# Editing a nanobody against the methyltransferase RsmD

The target was the 16S rRNA (guanine(966)-N(2))-methyltransferase RsmD from Atribacterota.

Target sequence: MGYLYITGGSIRNRKIIGPQNQKTRPMQAFLRKTLFDLMPLSLKKSIIWDIFAGSGAIGLEALSRGAGKVFFVEKDIKMTTVIGRNVKLCGFQEQSQVLLADFFDLKRWVSRVEPPEIVFLDPPFPINPVEVLEKMYNLFELVKNSLIVIRFSKKSSPSLECPFYRVIIRRAYGDSALLFGSFE

Starting nanobody, numbered sequentially rather than by an antibody scheme: QVQLQQSGGGLVQAGGSLRLSCAASGRTGSIFVMGWFRQAPGKEREFVGGIAWVDGETTYADSVRGRFTISRDDAKATVYLQMNSLKPEDTAVYYCATFGFWTYGGRFRLDQIWGQGTQVTVSS

Computed backbone of the complex, before any changes:
């Protein structure tokens, strides 16, 4: 258990509380900075889904960089408590909605969200990233215009191929891969 | 609006090389990625490779890694796909595409603009 740091935007260098789950490996600050540096400098007014949110670092980074609203989806109540504390520490209460829900149980959370411009999928090991993309594809009408970003372990899925998911860029970082893509 | 004009392509013997071009014009300032895709007869369109506009880094599908190279000419807003050591399995219509973030009412959105396609045929 430790601290994470926001890497850019309005609250750059803000310290936030790290994961309370010993099995979770948070995306390092270097990887978060690299992810957001590939995107436009301002996410102004964008609606973001931070799925498998953990400590909320990805969603909080997006808010610091100008996102209008983040929906955090996380099934672990200890981690949703951490997200809530981090949202308060960062001053993003009005732009954040924390949803205690299992992503795979769509009925528990989907009615409480707005269509997003960007979806971040950071499933923990050992969740199969193809199953995550398949489940998200069930929400096609909500996410058909969204950039879908997924991180996964290269060991569990060295070449992730889904016919309905159009990859537009792939990055590798250590044992992790990031895909940027859209549904078709 | 961004417009894409593809050129290059054609018939080549196995082991040969081709270079495809994709020139972007119009409102090119919000391009996030330019990528190459291909569709073989009876198959789904598949990713070939892409270049991130911010840092110029490239990514390739495993099936073409080491044989295909993406480069760009920033002055002309043009990307190239250099295809070497071509195989009959590379036969497909090749598309370039831009993926960009455009502002609509103060919100950015992902838009996709596709080129017209270029036939590449590799004979044995």
């Amino acid at each position: 258990m430790g601290y994470l740091y926001i890497t850019g935007g309005s609250i750059r260098n803000r310290k936030i509380i790290g994961p309370q789950n010993q099995k979770t490996r948070p995306m390092q600050a270097f990887l978060r900075k690299t992810l957001f540096d590939l995107m436009p400098l301002s996410l102004k007014k964008s609606i973001i889904w931070d799925i498998f949110a953990g400590s909320g670092a990805i969603g909080l980074e997006a808010l610091s960089r100008g996102a209008g609203k983040v929906f955090f989806v996380e099934k672990d109540i200890k981690m949703t408590t951490v997200i809530g504390r981090n949202v308060k520490l960062c001053g993003f209460q009005e732009q954040s909605q924390v949803l205690l829900a299992d992503f795979f149980d769509l009925k528990r959370w989907v009615s409480r969200v707005e269509p997003p411009e960007i979806v971040f999928l950071d499933p923990p090991f050992p969740i199969n990233p193809v199953e995550v993309l398949e489940k998200m594809y069930n929400l096609f009408e909500l996410v058909k215009n969204s950039l879908i970003v997924i991180r996964f372990s290269k060991k569990s899925s060295p070449s992730l191929e889904c016919p309905f998911y159009r990859v537009i860029i792939r990055r590798a970082y250590g044992d992790s891969a990031l895909l940027f893509g859209s549904f078709e | 609006q961004v417009q894409l004009q593809q050129s290059g392509g054609g018939l080549v013997q196995a082991g040969g090389s081709l270079r495809l071009s994709c020139a972007a014009s119009g409102r090119t300032g919000s391009i996030f990625v330019m990528g190459w895709f291909r569709q073989a007869p009876g198959k789904e369109r598949e990713f070939v490779g892409g270049i991130a506009w911010v840092d110029g880094e490239t990514t390739y599908a495993d099936s073409v890694r080491g044989r295909f190279t993406i480069s760009r000419d920033d002055a002309k807003a043009t990307v190239y796909l250099q295809m070497n050591s071509l195989k009959p399995e590379d036969t497909a219509v090749y598309y370039c595409a831009t993926f960009g973030f455009w502002t609509y009412g103060g919100r950015f959105r992902l838009d996709q603009i596709w080129g017209q396609g270029t036939q590449v045929t590799v004979s044995s």

All structures and binding effects here were computed, and confirming them would take experiments.

## Trial 1: V33Y and E57D

V33Y in CDR1 and E57D in CDR2 were together predicted to impair binding. V33 had rested against the target's I168 and I169, while E57 lay along target R171 and made a backbone hydrogen bond with it. The variant could not be placed reliably. Tyrosine may have been too bulky, or aspartate too short, and the starting design remained the running best.

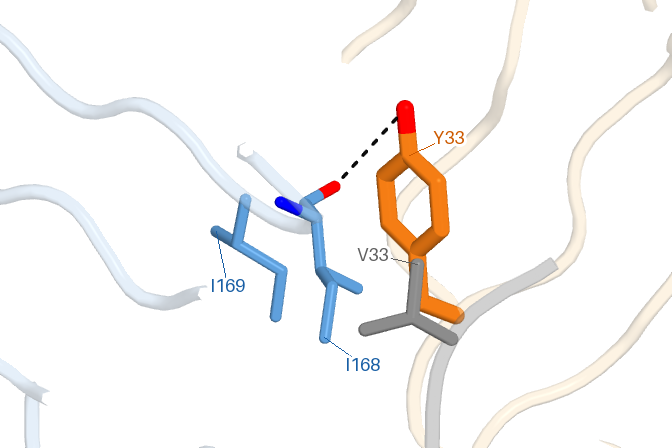
V33Y near target I168 and I169, with the old side chain in gray, the new one in orange and target residues in blue. Throughout, dashed lines are the polar contacts of just the one model drawn; some don't hold up in repeat predictions, and the text doesn't count them.

## Trial 2: F32L and F99R

Pairing F32L in CDR1 with F99R in CDR3 was predicted to impair binding. F32 had touched the target's L38, M39, L147 and F180, and F99 its I168. The new binding mode was uncertain. Arginine may have been a poor neighbor for the nonpolar I168, though its effect was not isolated. Both edits were dropped.

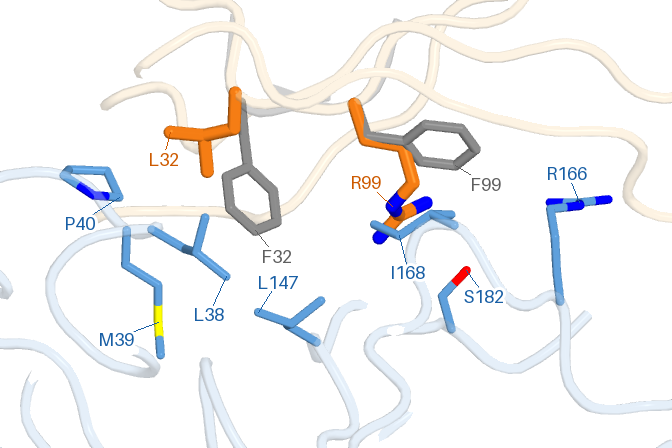
F32L and F99R, overlaid on the earlier pose, near target L38, M39, L147 and I168.

## Trial 3: V54A

The CDR2 edit V54A was predicted to improve binding. Valine had touched target L38, and alanine touched both L38 and P40. Elsewhere, binder T59 gained contact with target I169, while framework W114 lost contact with target R166. The smaller side chain may have let the loop settle closer. This variant became the running best.

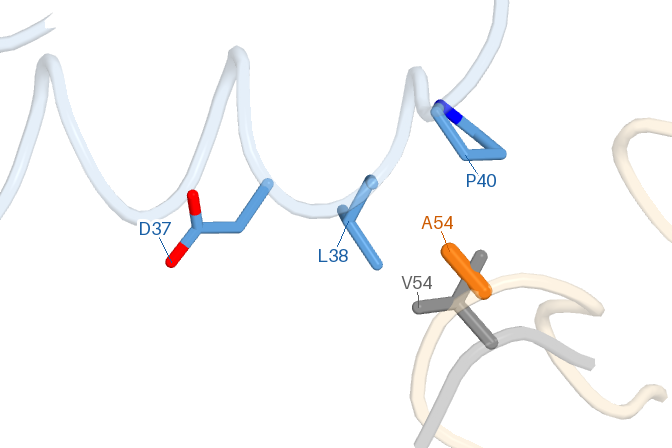
V54A beside target D37, L38 and P40.

## Trial 4: S30W and A54W

With S30W in CDR1 and A54W in CDR2, the prediction was for greatly impaired binding. S30 had only grazed target L41, whereas A54 sat against target L38 and P40. No dependable pose emerged. Crowding at position 54 would fit the earlier preference for alanine over valine, but either tryptophan could have been responsible. Neither was kept.

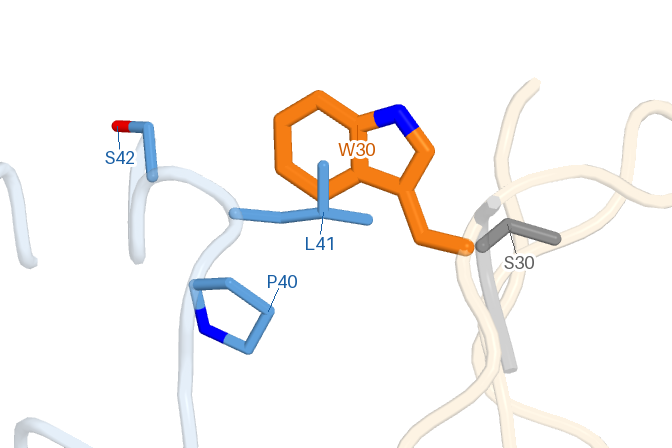
S30W, overlaid on the earlier pose, near target P40, L41 and S42.

## Trial 5: F108L and Q112G

Two CDR3 edits, F108L and Q112G, were predicted to impair binding severely. In the running best, F108 lay against the target's E117 and L147 and made a backbone hydrogen bond with its S46, while Q112 brushed target R166. The variant's placement was unresolved. Glycine may have made the loop too flexible, but the two edits could not be judged separately, and both were discarded.

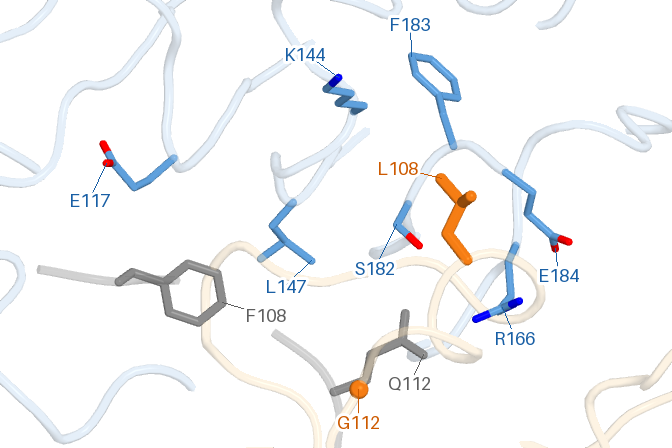
F108L and Q112G, overlaid on the earlier pose, near target E117, L147 and R166.

## Trial 6: E57P and F108L

E57P combined with F108L was predicted to impair binding greatly. E57 had lain against target R171 and formed a salt bridge with it, and F108 had touched target S46, E117 and L147. The modelled complex was unreliable. Proline removes the negative charge and constrains the backbone, either of which could have disturbed CDR2. The running best stood.

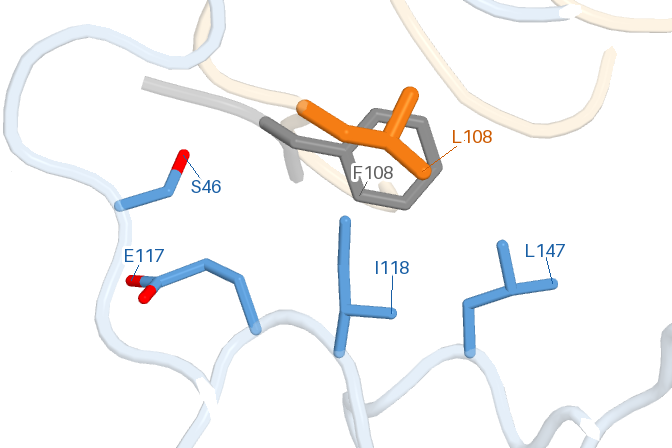
F108L, overlaid on the earlier pose, near target S46, E117, I118 and L147.

## Trial 7: W102Y

The CDR3 edit W102Y left predicted binding about the same. Tryptophan had touched target M39 and L41, whereas tyrosine found no lasting partner. Binder Q112 gained a hydrogen bond to target S182 and W114 regained target R166, while T59 lost target I169. Either these shifts balanced out or the tryptophan contributed little. The edit was not carried forward.

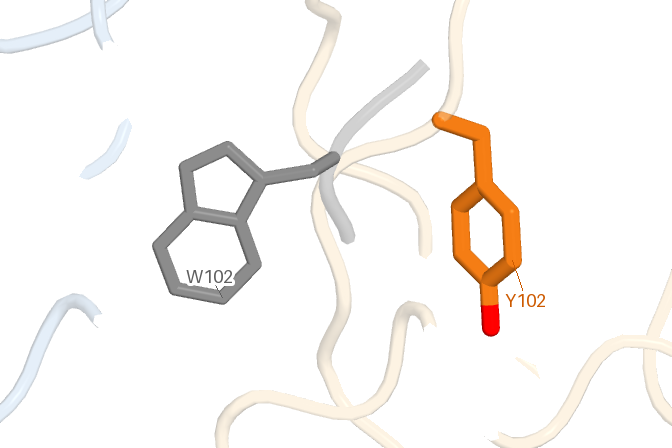
W102Y, with the old binder overlaid on the new pose and no target residue close enough to draw.

## Trial 8: R107W and L110F

Together, R107W and L110F in CDR3 were predicted to improve binding. R107 had formed a salt bridge with target E117, touched K45 and shared a backbone hydrogen bond with K44; tryptophan made no consistent contact. L110 had touched target N145, S146, L147 and S182, and phenylalanine kept S146 and L147.

These losses did not explain the gain, although the broad ring at position 110 may have fitted L147 better. Both edits entered the running best.

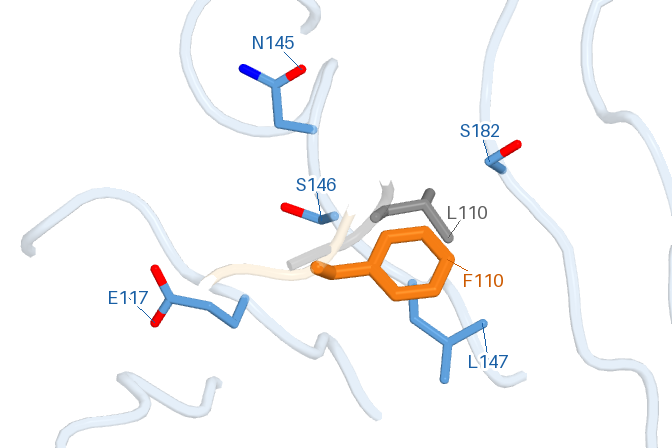
L110F near target N145, S146, L147 and S182.

## Trial 9: F32L and W107R

F32L, with W107R restoring the original arginine, was predicted to improve binding. F32 had reached target L38, M39, L147, I168, I169 and F180, while leucine touched only L147 and I169. Neither residue at position 107 engaged the target consistently, so the contacts offered no clear explanation. The result did suggest that F99R had been the liability in trial 2, albeit in a different background. This variant became the running best.

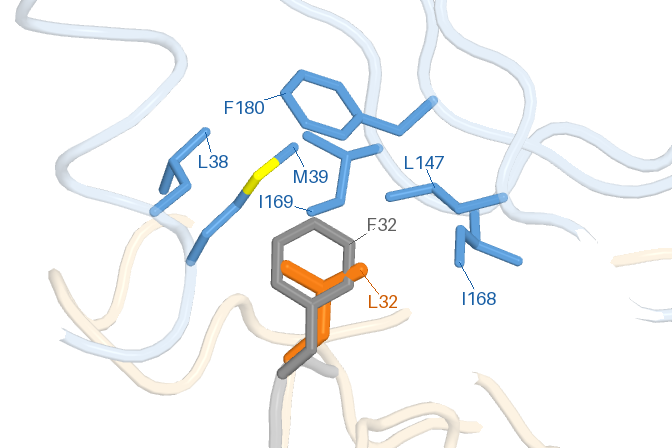
F32L among target L38, M39, L147, I168, I169 and F180.

## Trial 10: A52V and F101L

Combining A52V in CDR2 with F101L in CDR3 was predicted to impair binding. A52 had skimmed target L38, I169 and R171, and valine sat more firmly against I169. L101 kept the phenylalanine's target partners, P40, I118 and L147, though perhaps with a looser fit.

Binder L32, F108 and R109 gained contacts with target P40, E117 and N145, respectively, but framework F37 and W114 both lost target R166. The pair was dropped.

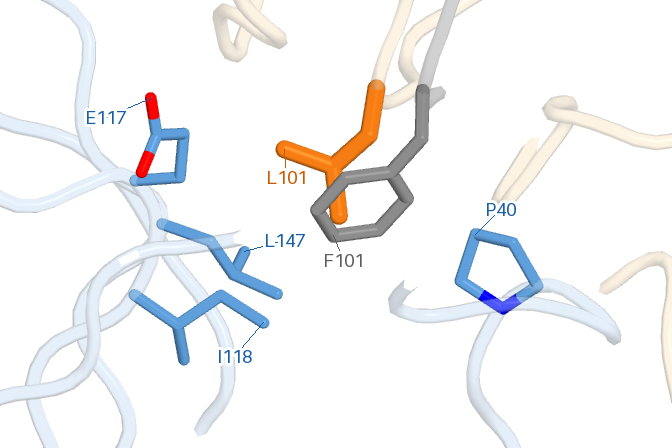
F101L near target P40, I118 and L147.

## Trial 11: G29S and A52V

Predicted binding was essentially unchanged by G29S in CDR1 together with A52V. Neither glycine nor serine held a contact with the target, and V52 again met target I169. Valine thus seemed tolerated, pointing to F101L as the likelier problem in trial 10. Neither edit was adopted.

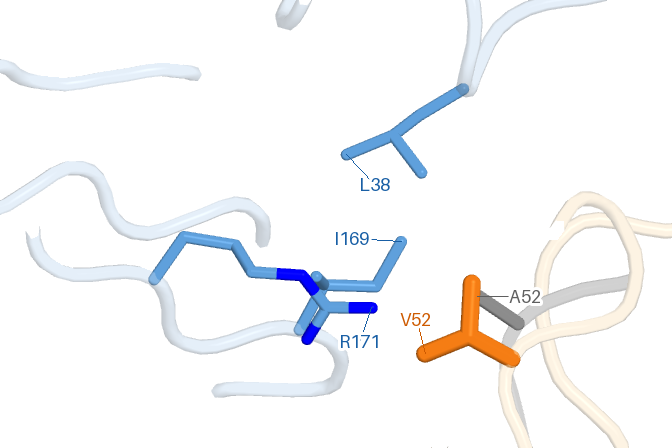
A52V near target L38, I169 and R171.

## Trial 12: R109K

R109K in CDR3 had no appreciable predicted effect on binding. Both positively charged side chains only grazed target E117, as might be expected of a peripheral position. Binder R27 came near the like-charged target K44 without an evident net cost. The running best was unchanged.

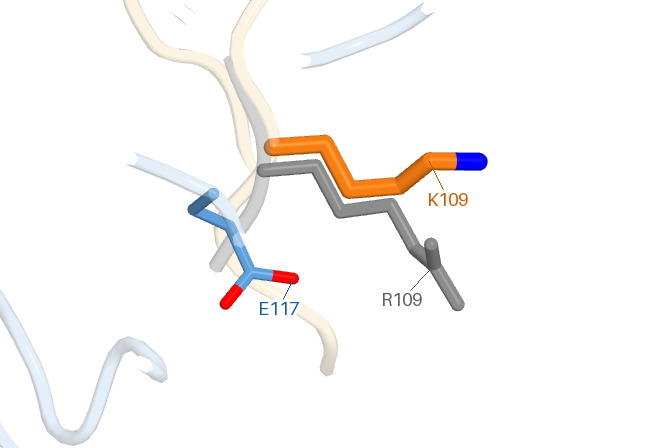
R109K near target E117.

## Trial 13: G29S and F101L

G29S with F101L was predicted to impair binding sharply. Position 29 stayed clear of the target, while L101 kept target P40 and I118 but lost L147. Binder R107 regained target K45 and its salt bridge with E117, evidently without compensating. Both variants carrying F101L had now fared worse, suggesting that the aromatic ring filled this nonpolar patch better. The edits were discarded.

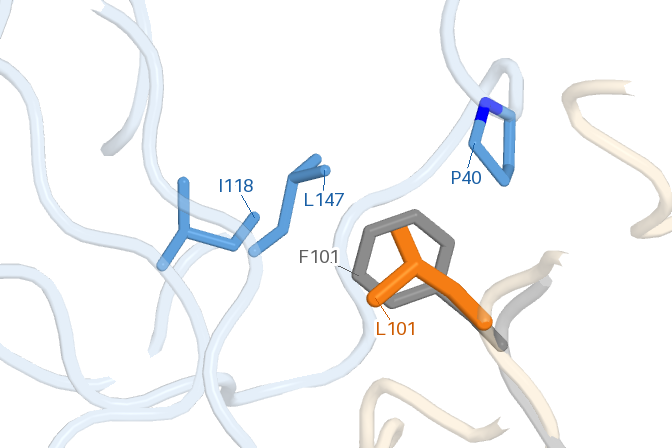
F101L beside target P40, I118 and L147.

## Trial 14: E57D and T59A

The CDR2 pair E57D and T59A was predicted to impair binding greatly. E57 had formed a salt bridge with target R171. T59 had rested against target R170 and hydrogen-bonded to its backbone and to R171. The variant had no trustworthy pose. Shortening the acid while removing the hydroxyl probably disrupted this polar network, and neither edit was kept.

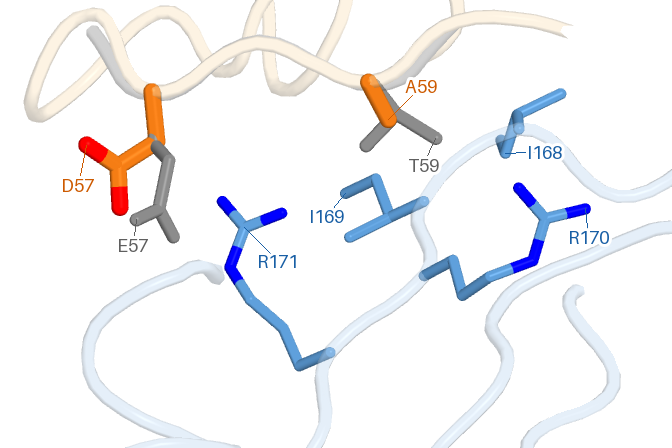
E57D and T59A, overlaid on the earlier pose, near target I169, R170 and R171.

## Trial 15: D55S

On its own, D55S in CDR2 was predicted to impair binding severely. Aspartate had made a salt bridge with target R171, which the shorter, neutral serine cannot form, and the variant could not be positioned with confidence. This single edit suggested that the charge pair anchored the loop. D55 was retained.

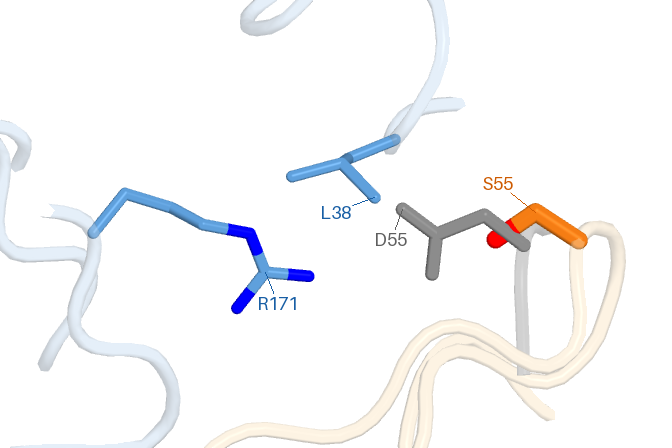
D55S near target L38 and R171.

## Trial 16: G29S and F108L

G29S and F108L together were predicted to leave binding much as it was. S29 brushed target P40, where glycine had made no lasting contact. F108 had by now shifted to target P40, L43 and K44, of which leucine kept only L43. Binder R107 recovered its salt bridge with target E117.

Leucine appeared acceptable here, so the losses in trials 5 and 6 may have reflected its partner edits or the earlier background. The running best stood.

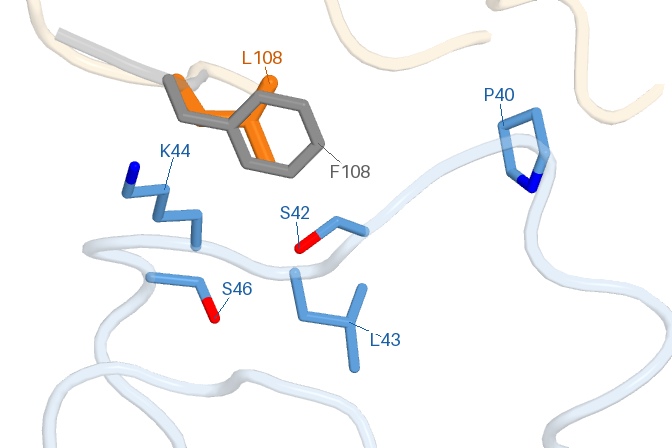
F108L near target P40, L43 and K44.

## Trial 17: E57I and F110Q

For E57I with F110Q, the prediction was a large impairment of binding. E57 had paired with target R171, and F110 had lain against target N145, S146 and L147. The new arrangement was uncertain. Losing the charge at one site or the nonpolar ring at the other could explain the result, and both edits were dropped.

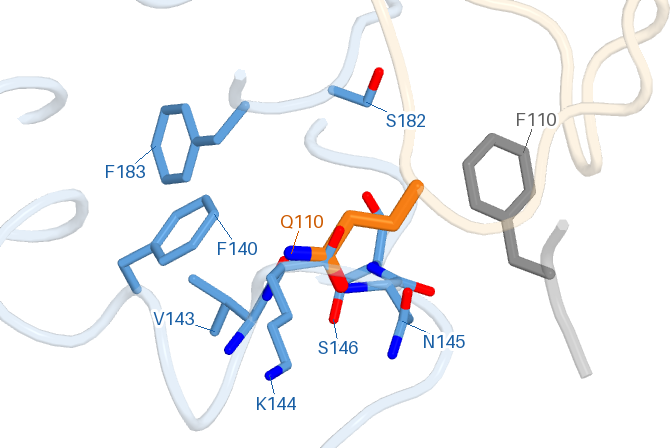
F110Q, overlaid on the earlier pose, near target N145 and S146.

## The final design

The overall best came from trial 9 and differed from the start by F32L, V54A and L110F. Its interface was modelled with confidence, and it was predicted to bind far better than the starting nanobody.

Final sequence: QVQLQQSGGGLVQAGGSLRLSCAASGRTGSILVMGWFRQAPGKEREFVGGIAWADGETTYADSVRGRFTISRDDAKATVYLQMNSLKPEDTAVYYCATFGFWTYGGRFRFDQIWGQGTQVTVSS

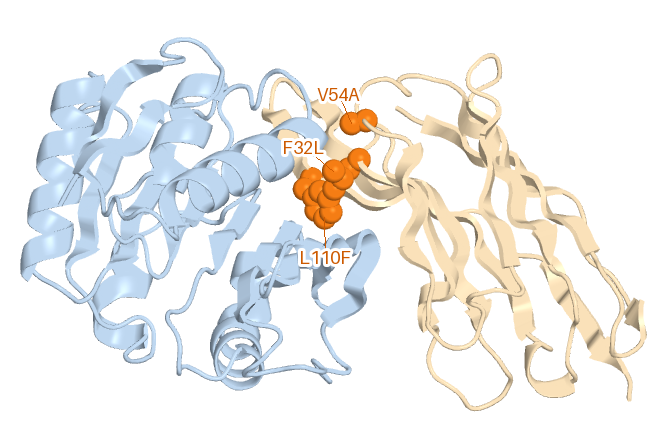
The final complex, with the target in pale blue, the binder in pale orange and side chains that differ from the start as orange spheres.

## What this target wants from a binder

The predictions favored acidic and hydrogen-bonding side chains facing target R170 and R171. Binder D55 had the clearest support. E57 and T59 completed the network, and every variant replacing either fared worse, though always with a second edit.

They also favored nonpolar coverage of the neighboring surface: binder L32, V33 and F99 around target I168 and I169, aromatic F101 against target P40, I118 and L147, and F110 beside target L147. A small residue was preferred at binder position 54, next to target L38. Binder positions 29, 52, 102, 108 and 109 accepted modest substitutions in at least one setting.

The predictions argued most directly against removing the charge at binder position 55 or the ring at 101. On the weaker evidence of paired edits, they also disfavored bulk at 33 or 54, a positive charge at 99, a polar residue at 110 and glycine at 112.